Q: The target is a peptidase inhibitor I78 family protein from Pseudomonas: MTTDILGPIRHLIGNRYVPGVKAYISELTGFTIVTGPDEITTSEVNPKRLKIRCDSTGYISSFHIG

The starting nanobody, numbered sequentially, is: QVQLQESGGGLVQAGGSLRLSCAASERIDDDYIVGWFRQGPGKEREFAAAILWFNGFPYYADSVKGRFTISRDNDKNTVYLQMNSLKPDDTAVYYCAAYSIYNIYDVDTEKNYDYWGQGTQVTVSS

This is the structural model for those sequences.
Amino acid sequence: MTTDILGPIRHLIGNRYVPGVKAYISELTGFTIVTGPDEITTSEVNPKRLKIRCDSTGYISSFHIG
Amino acid sequence: QVQLQESGGGLVQAGGSLRLSCAASERIDDDYIVGWFRQGPGKEREFAAAILWFNGFPYYADSVKGRFTISRDNDKNTVYLQMNSLKPDDTAVYYCAAYSIYNIYDVDTEKNYDYWGQGTQVTVSS
């Protein structure tokens, strides 16, 4: 397995998103700015922000730093 | 632009400890990873540890987990590698390296690193 910044949370992909998961993700990655799929963000890149993305049915599909 | 200088290498007996330092010539931006790679005699250079600058979150190769601790000091623009329980297999030149995370999340991949120090020798005798 490669060591990467998102490795500690990749196991969450495929699980249903609940807002409480943001605190868990913050604990596992050290990011204090974690946004859910329904939160409005600006188009500006923020390297301290971890975005949670979901599919159309509410399941976590990916993560993005930015 | 960023210049990295390692220090703290030397000769140590097995079971001993050593602390490496990596000083940056300029303030390290929040979006940087600073890592340590090592190259033992006759071996390819391999990942040892890395730290995400803004939050101090560490990453380790399995071979050093529990024995090595990476940390940083914002005021001194310096990353530290505390190496405990050293073994002869830890003998290597240790290189400090850095890159900006801009969509590059694999911290253990040598080719992702843009800036490299000159290396410092660590020799662990039995």

A: All structures and binding effects here are computational predictions, not experimental measurements.

Q: What do the binder swaps D31G, F57L and D106V do to binding?

A: They reduce predicted binding. Originally, D31 rests on target P47, F57 covers target L28, T29 and G30, and D106 sits near the like-charged target D4. The variant has no reliable pose, so the cause is unclear. The starting design remains the incumbent.

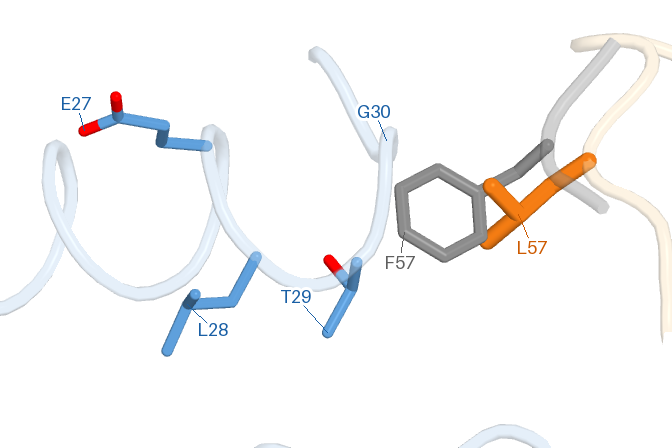
F57L beside target E27 to G30, with the old side chain gray, the new one orange and target residues blue. The close-ups each come from a single predicted structure, whose polar contacts are dashed; some don't hold up in repeat predictions, and the text doesn't count them.

Q: True or false: V107K strengthens binding.

A: False; predicted binding weakens, with no dependable pose. V107, in CDR3, pairs backbones with target T3 and packs against T3 and I5. A long, charged lysine probably suits that snug spot poorly.

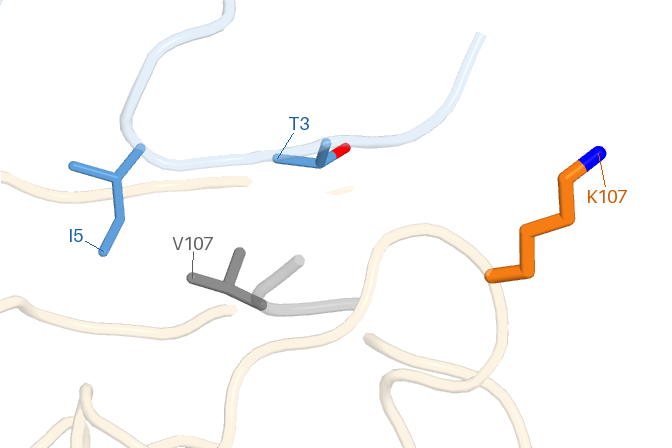
V107K, laid onto the earlier pose, beside target T3 and I5.

Q: Do L52W, I101V and Y105R reduce affinity?

A: Yes, predicted affinity decreases. In the incumbent, L52 meets target F31, while I101 and Y105 both touch target I5 and I65. Changing size and charge may upset this hydrophobic packing, but no convincing pose emerges to show how.

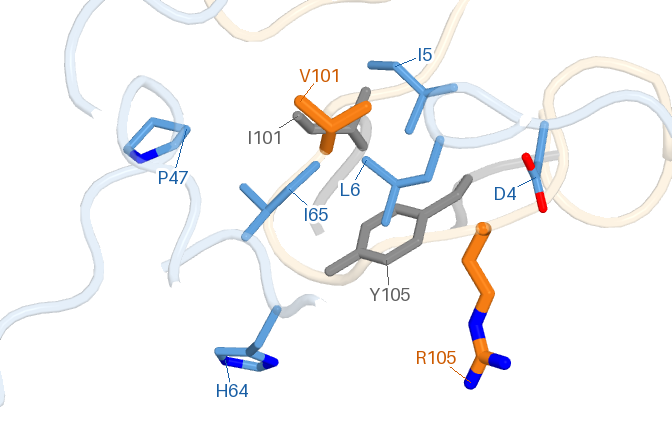
Y105R and I101V near target I5, L6 and I65.

Q: True or false: I28L with T109D makes a weaker binder.

A: True, it is predicted to be weaker. Neither original residue touches the target consistently and the variant's placement is uncertain, so contacts don't explain this.

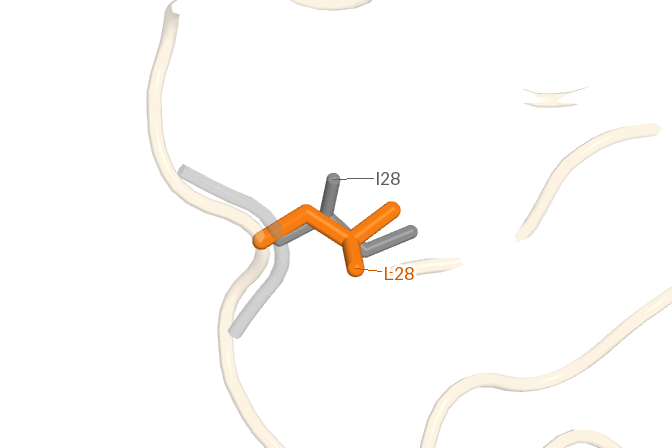
I28L, with no target residue close enough to draw.

Q: Summarise the effect of F57L, I101N and N103V.

A: Reduced binding is predicted, without a trustworthy pose. Leucine offers target L28 to G30 less surface than F57, and asparagine puts a polar group where I101 meets target I5 and I65. Either could hurt; N103 only grazes target H64 at this stage.

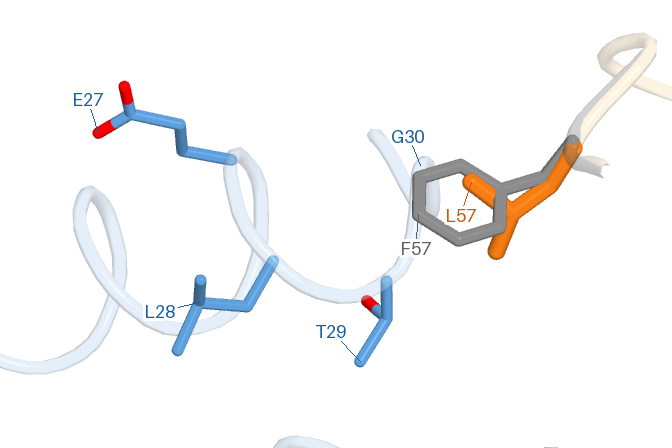
F57L, laid onto the earlier pose, beside target E27 to G30.

Q: True or false: F57W, D106Q and T109D strengthen binding.

A: True, predicted binding improves, and this becomes the incumbent. W57 covers the same target stretch, L28 to G30, with a broader ring. Q106 removes the negative charge near target D4 and touches target T2, while position 109 still makes no lasting contact. Less repulsion and better coverage are plausible reasons, but no swap is isolated.

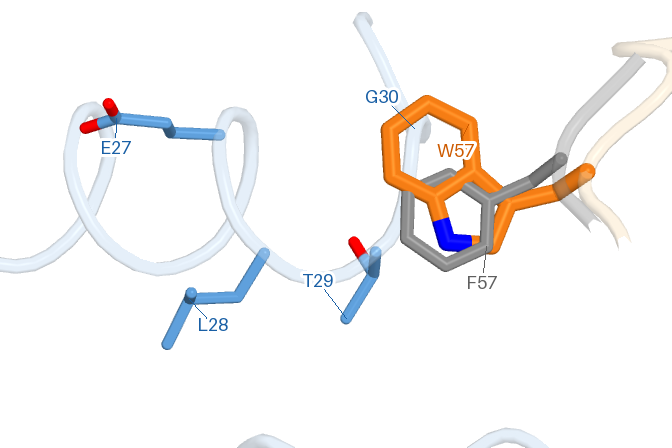
F57W beside target E27 to G30.

Q: Does Y59L reduce affinity?

A: Yes, predicted affinity falls. This CDR2 leucine keeps tyrosine's contacts with target T3 and I5 and adds D4. Elsewhere, binder N103 and Q106 gain hydrogen bonds, but N55 loses its bond to target T29, and Q106 and D108 leave target T2. The aromatic ring may seat the binder better.

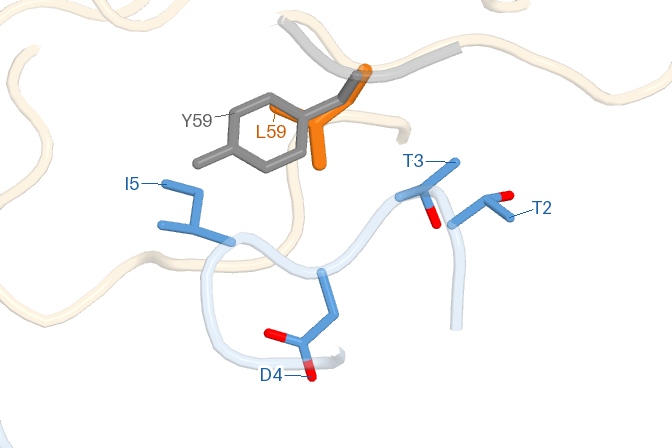
Y59L beside target T2 to I5.

Q: True or false: D31G with Y105T makes a weaker binder.

A: False, it is predicted to be stronger, and both swaps carry forward. G31 hardly reaches target P47. T105 gives up tyrosine's contacts with target I65, keeps the backbone pairing with I5, and hydrogen-bonds to target D4 and R10. Binder N103 now bonds to target H64 and the I65 backbone, perhaps because the smaller threonine makes room. The swaps share the credit.

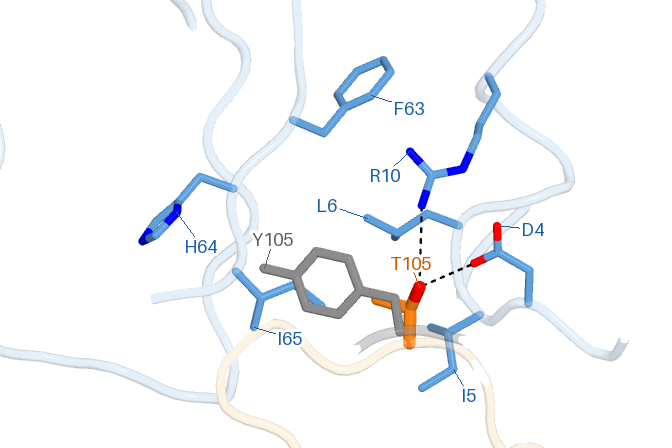
Y105T among target D4, I5, L6, R10, H64 and I65.

Q: What follows from N103I, T105Y and Q106D?

A: Greatly reduced predicted binding. I103 loses asparagine's hold on target H64 and I65. Y105 regains target I65 but forfeits the bonds to D4 and R10. D106 drops the bond to the target T3 backbone and restores a negative charge beside D4. Together, these probably dismantle CDR3's polar network.

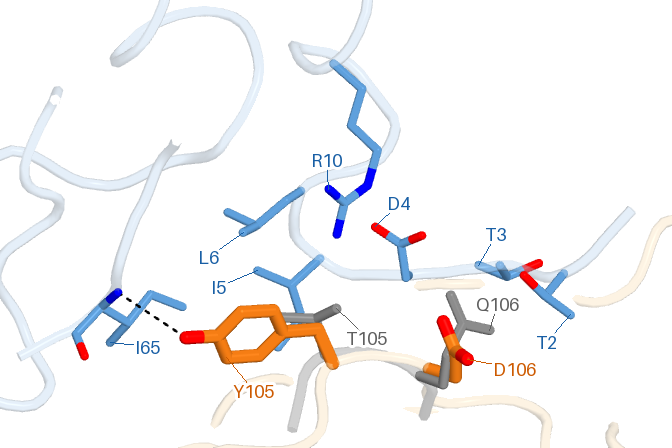
T105Y and Q106D near target T3, D4, I5 and R10.

Q: True or false: L52F with Q106S strengthens binding.

A: False; predicted binding gets much weaker, and no credible pose remains. Phenylalanine may crowd target F31, where L52 fits, and serine may be too short to replace Q106 against target T3 and D4.

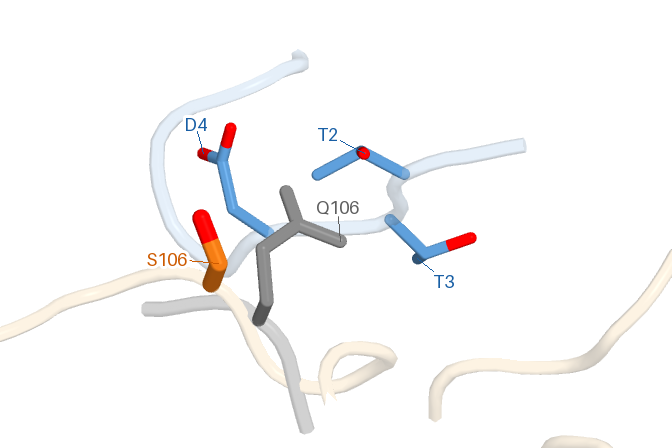
Q106S beside target T2, T3 and D4.

Q: Do F54G and D108L reduce affinity?

A: Yes, predicted affinity drops sharply, leaving the pose unresolved. Glycine removes the CDR2 ring lying against target F31 and K48, and leucine replaces a polar neighbour of target T3. Either could be responsible.

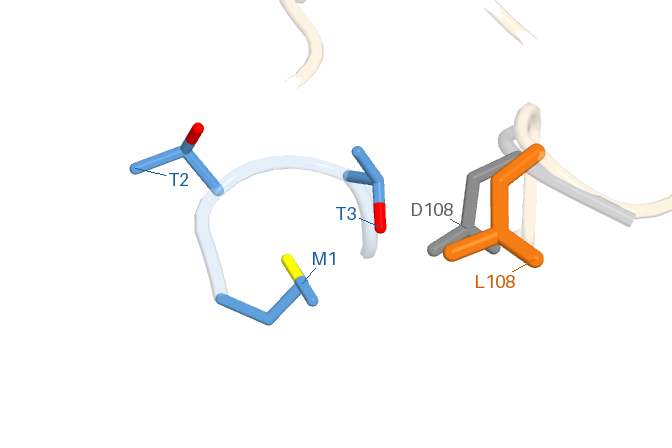
D108L beside target M1, T2 and T3.

Q: True or false: Y102N makes a weaker binder.

A: False, it is predicted to be stronger and becomes the incumbent. Neither tyrosine nor asparagine at this CDR3 position contacts the target steadily, so contacts don't explain the gain. An effect on loop shape is possible.

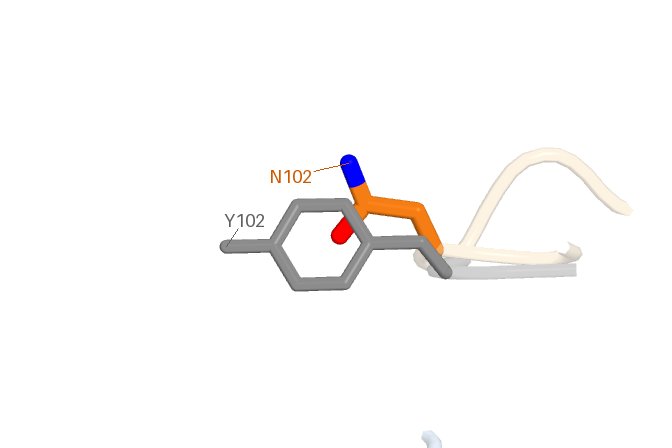
Y102N, with no target residue close enough to draw.

Q: Summarise the effect of F54Y, Y59R and N103E.

A: Predicted binding is greatly reduced. Y54 keeps its packing and adds hydrogen bonds to target T32, and R59 bonds to the backbone of target T2 and I5. E103 keeps target H64 but loses I65, probably because a carboxylate cannot donate a hydrogen bond as asparagine does. The new bonds may not repay that loss or the cost of burying charges.

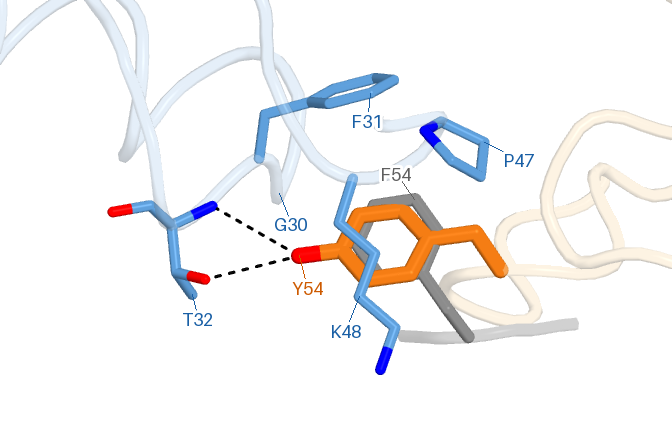
F54Y near target F31, T32 and K48.

Q: True or false: N103S with D108E strengthens binding.

A: False; predicted binding weakens. E108 keeps aspartate's contacts with target T3, whereas the shorter S103 loses target H64 and only brushes I65. That makes serine the likelier cause.

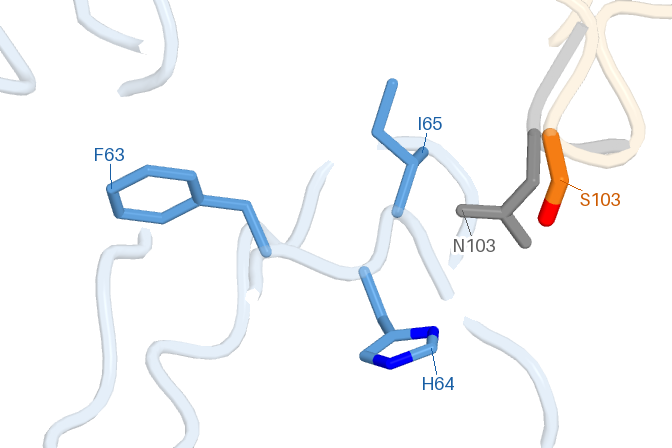
N103S beside target F63, H64 and I65.

Q: Do W57A and T105M reduce affinity?

A: Yes, predicted affinity falls steeply, and the binder has no settled pose. Alanine removes the ring over target T29 and G30, while methionine lacks the hydroxyl that links T105 to target D4 and R10. Both losses may matter.

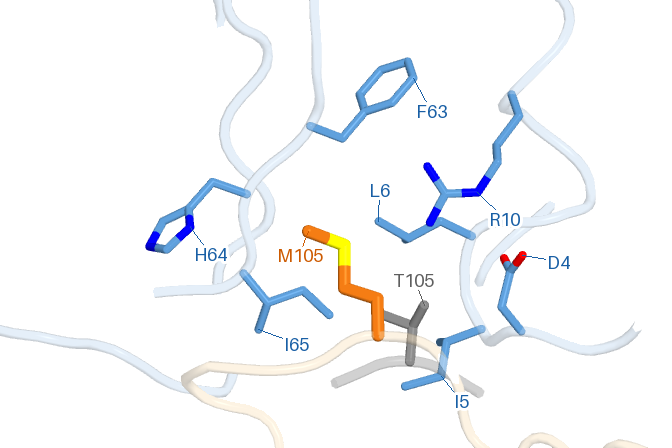
T105M among target D4, I5, L6 and R10.

Q: True or false: W57F with N103V makes a weaker binder.

A: True, it is predicted to be much weaker. F57 still covers target T29 and G30 and adds L28, but V103 loses target H64 and I65. Binder T105 also loses target R10, and Q106 leaves target D4. This points toward position 103, though the ring change may contribute.

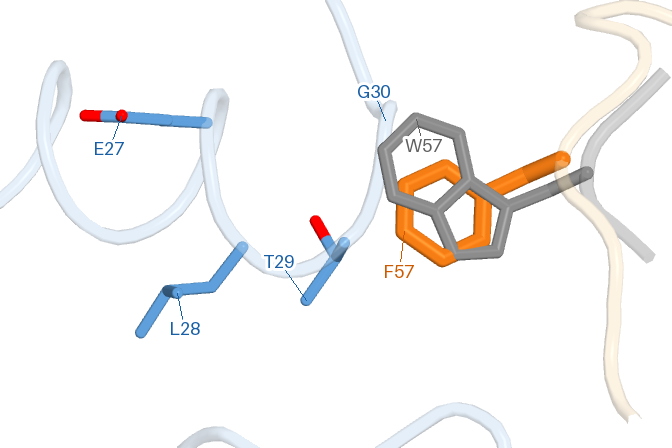
W57F beside target E27 to G30.

Q: Which design is best overall?

A: The incumbent from the Y102N round, carrying D31G, F57W, Y102N, Y105T, D106Q and T109D. It is predicted to bind far better than the start, with moderate confidence in its interface.

Its sequence is: QVQLQESGGGLVQAGGSLRLSCAASERIDDGYIVGWFRQGPGKEREFAAAILWFNGWPYYADSVKGRFTISRDNDKNTVYLQMNSLKPDDTAVYYCAAYSINNITQVDDEKNYDYWGQGTQVTVSS

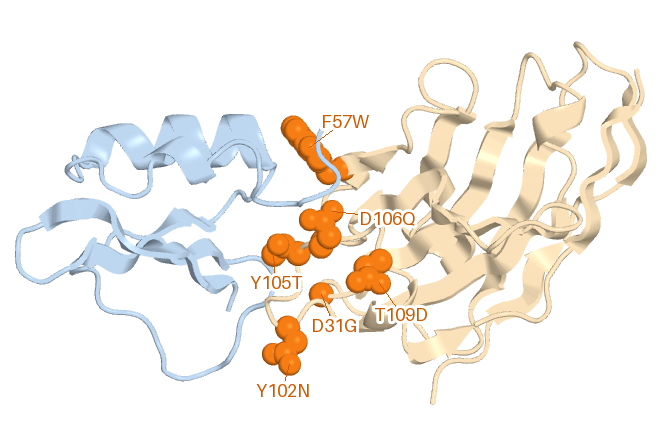
The final complex, with the target pale blue, the binder pale orange and side chains that differ from the start as orange spheres.

Q: What does this target want from a binder?

A: The predictions favor a CDR3 that pairs backbones with target T3 and I5 through binder positions 107 and 105, with hydrophobic I101, V107 and Y59 around target I5. Alongside, they favor neutral polar side chains: N103 for target H64 and I65, T105 for target D4 and R10, and Q106 for target T3 and D4.

In CDR2, they favor a broad ring at 57 over target T29 and G30, with L52 and F54 against target F31. Binder D30 keeps a salt bridge to target K48, though it is never varied.

The predictions argue against lysine at 107, leucine at 59 and tyrosine rather than asparagine at 102. Less certainly, since these swaps come in groups, they disfavor negative charge at 106, replacing N103, and stripping the rings from 54 or 57.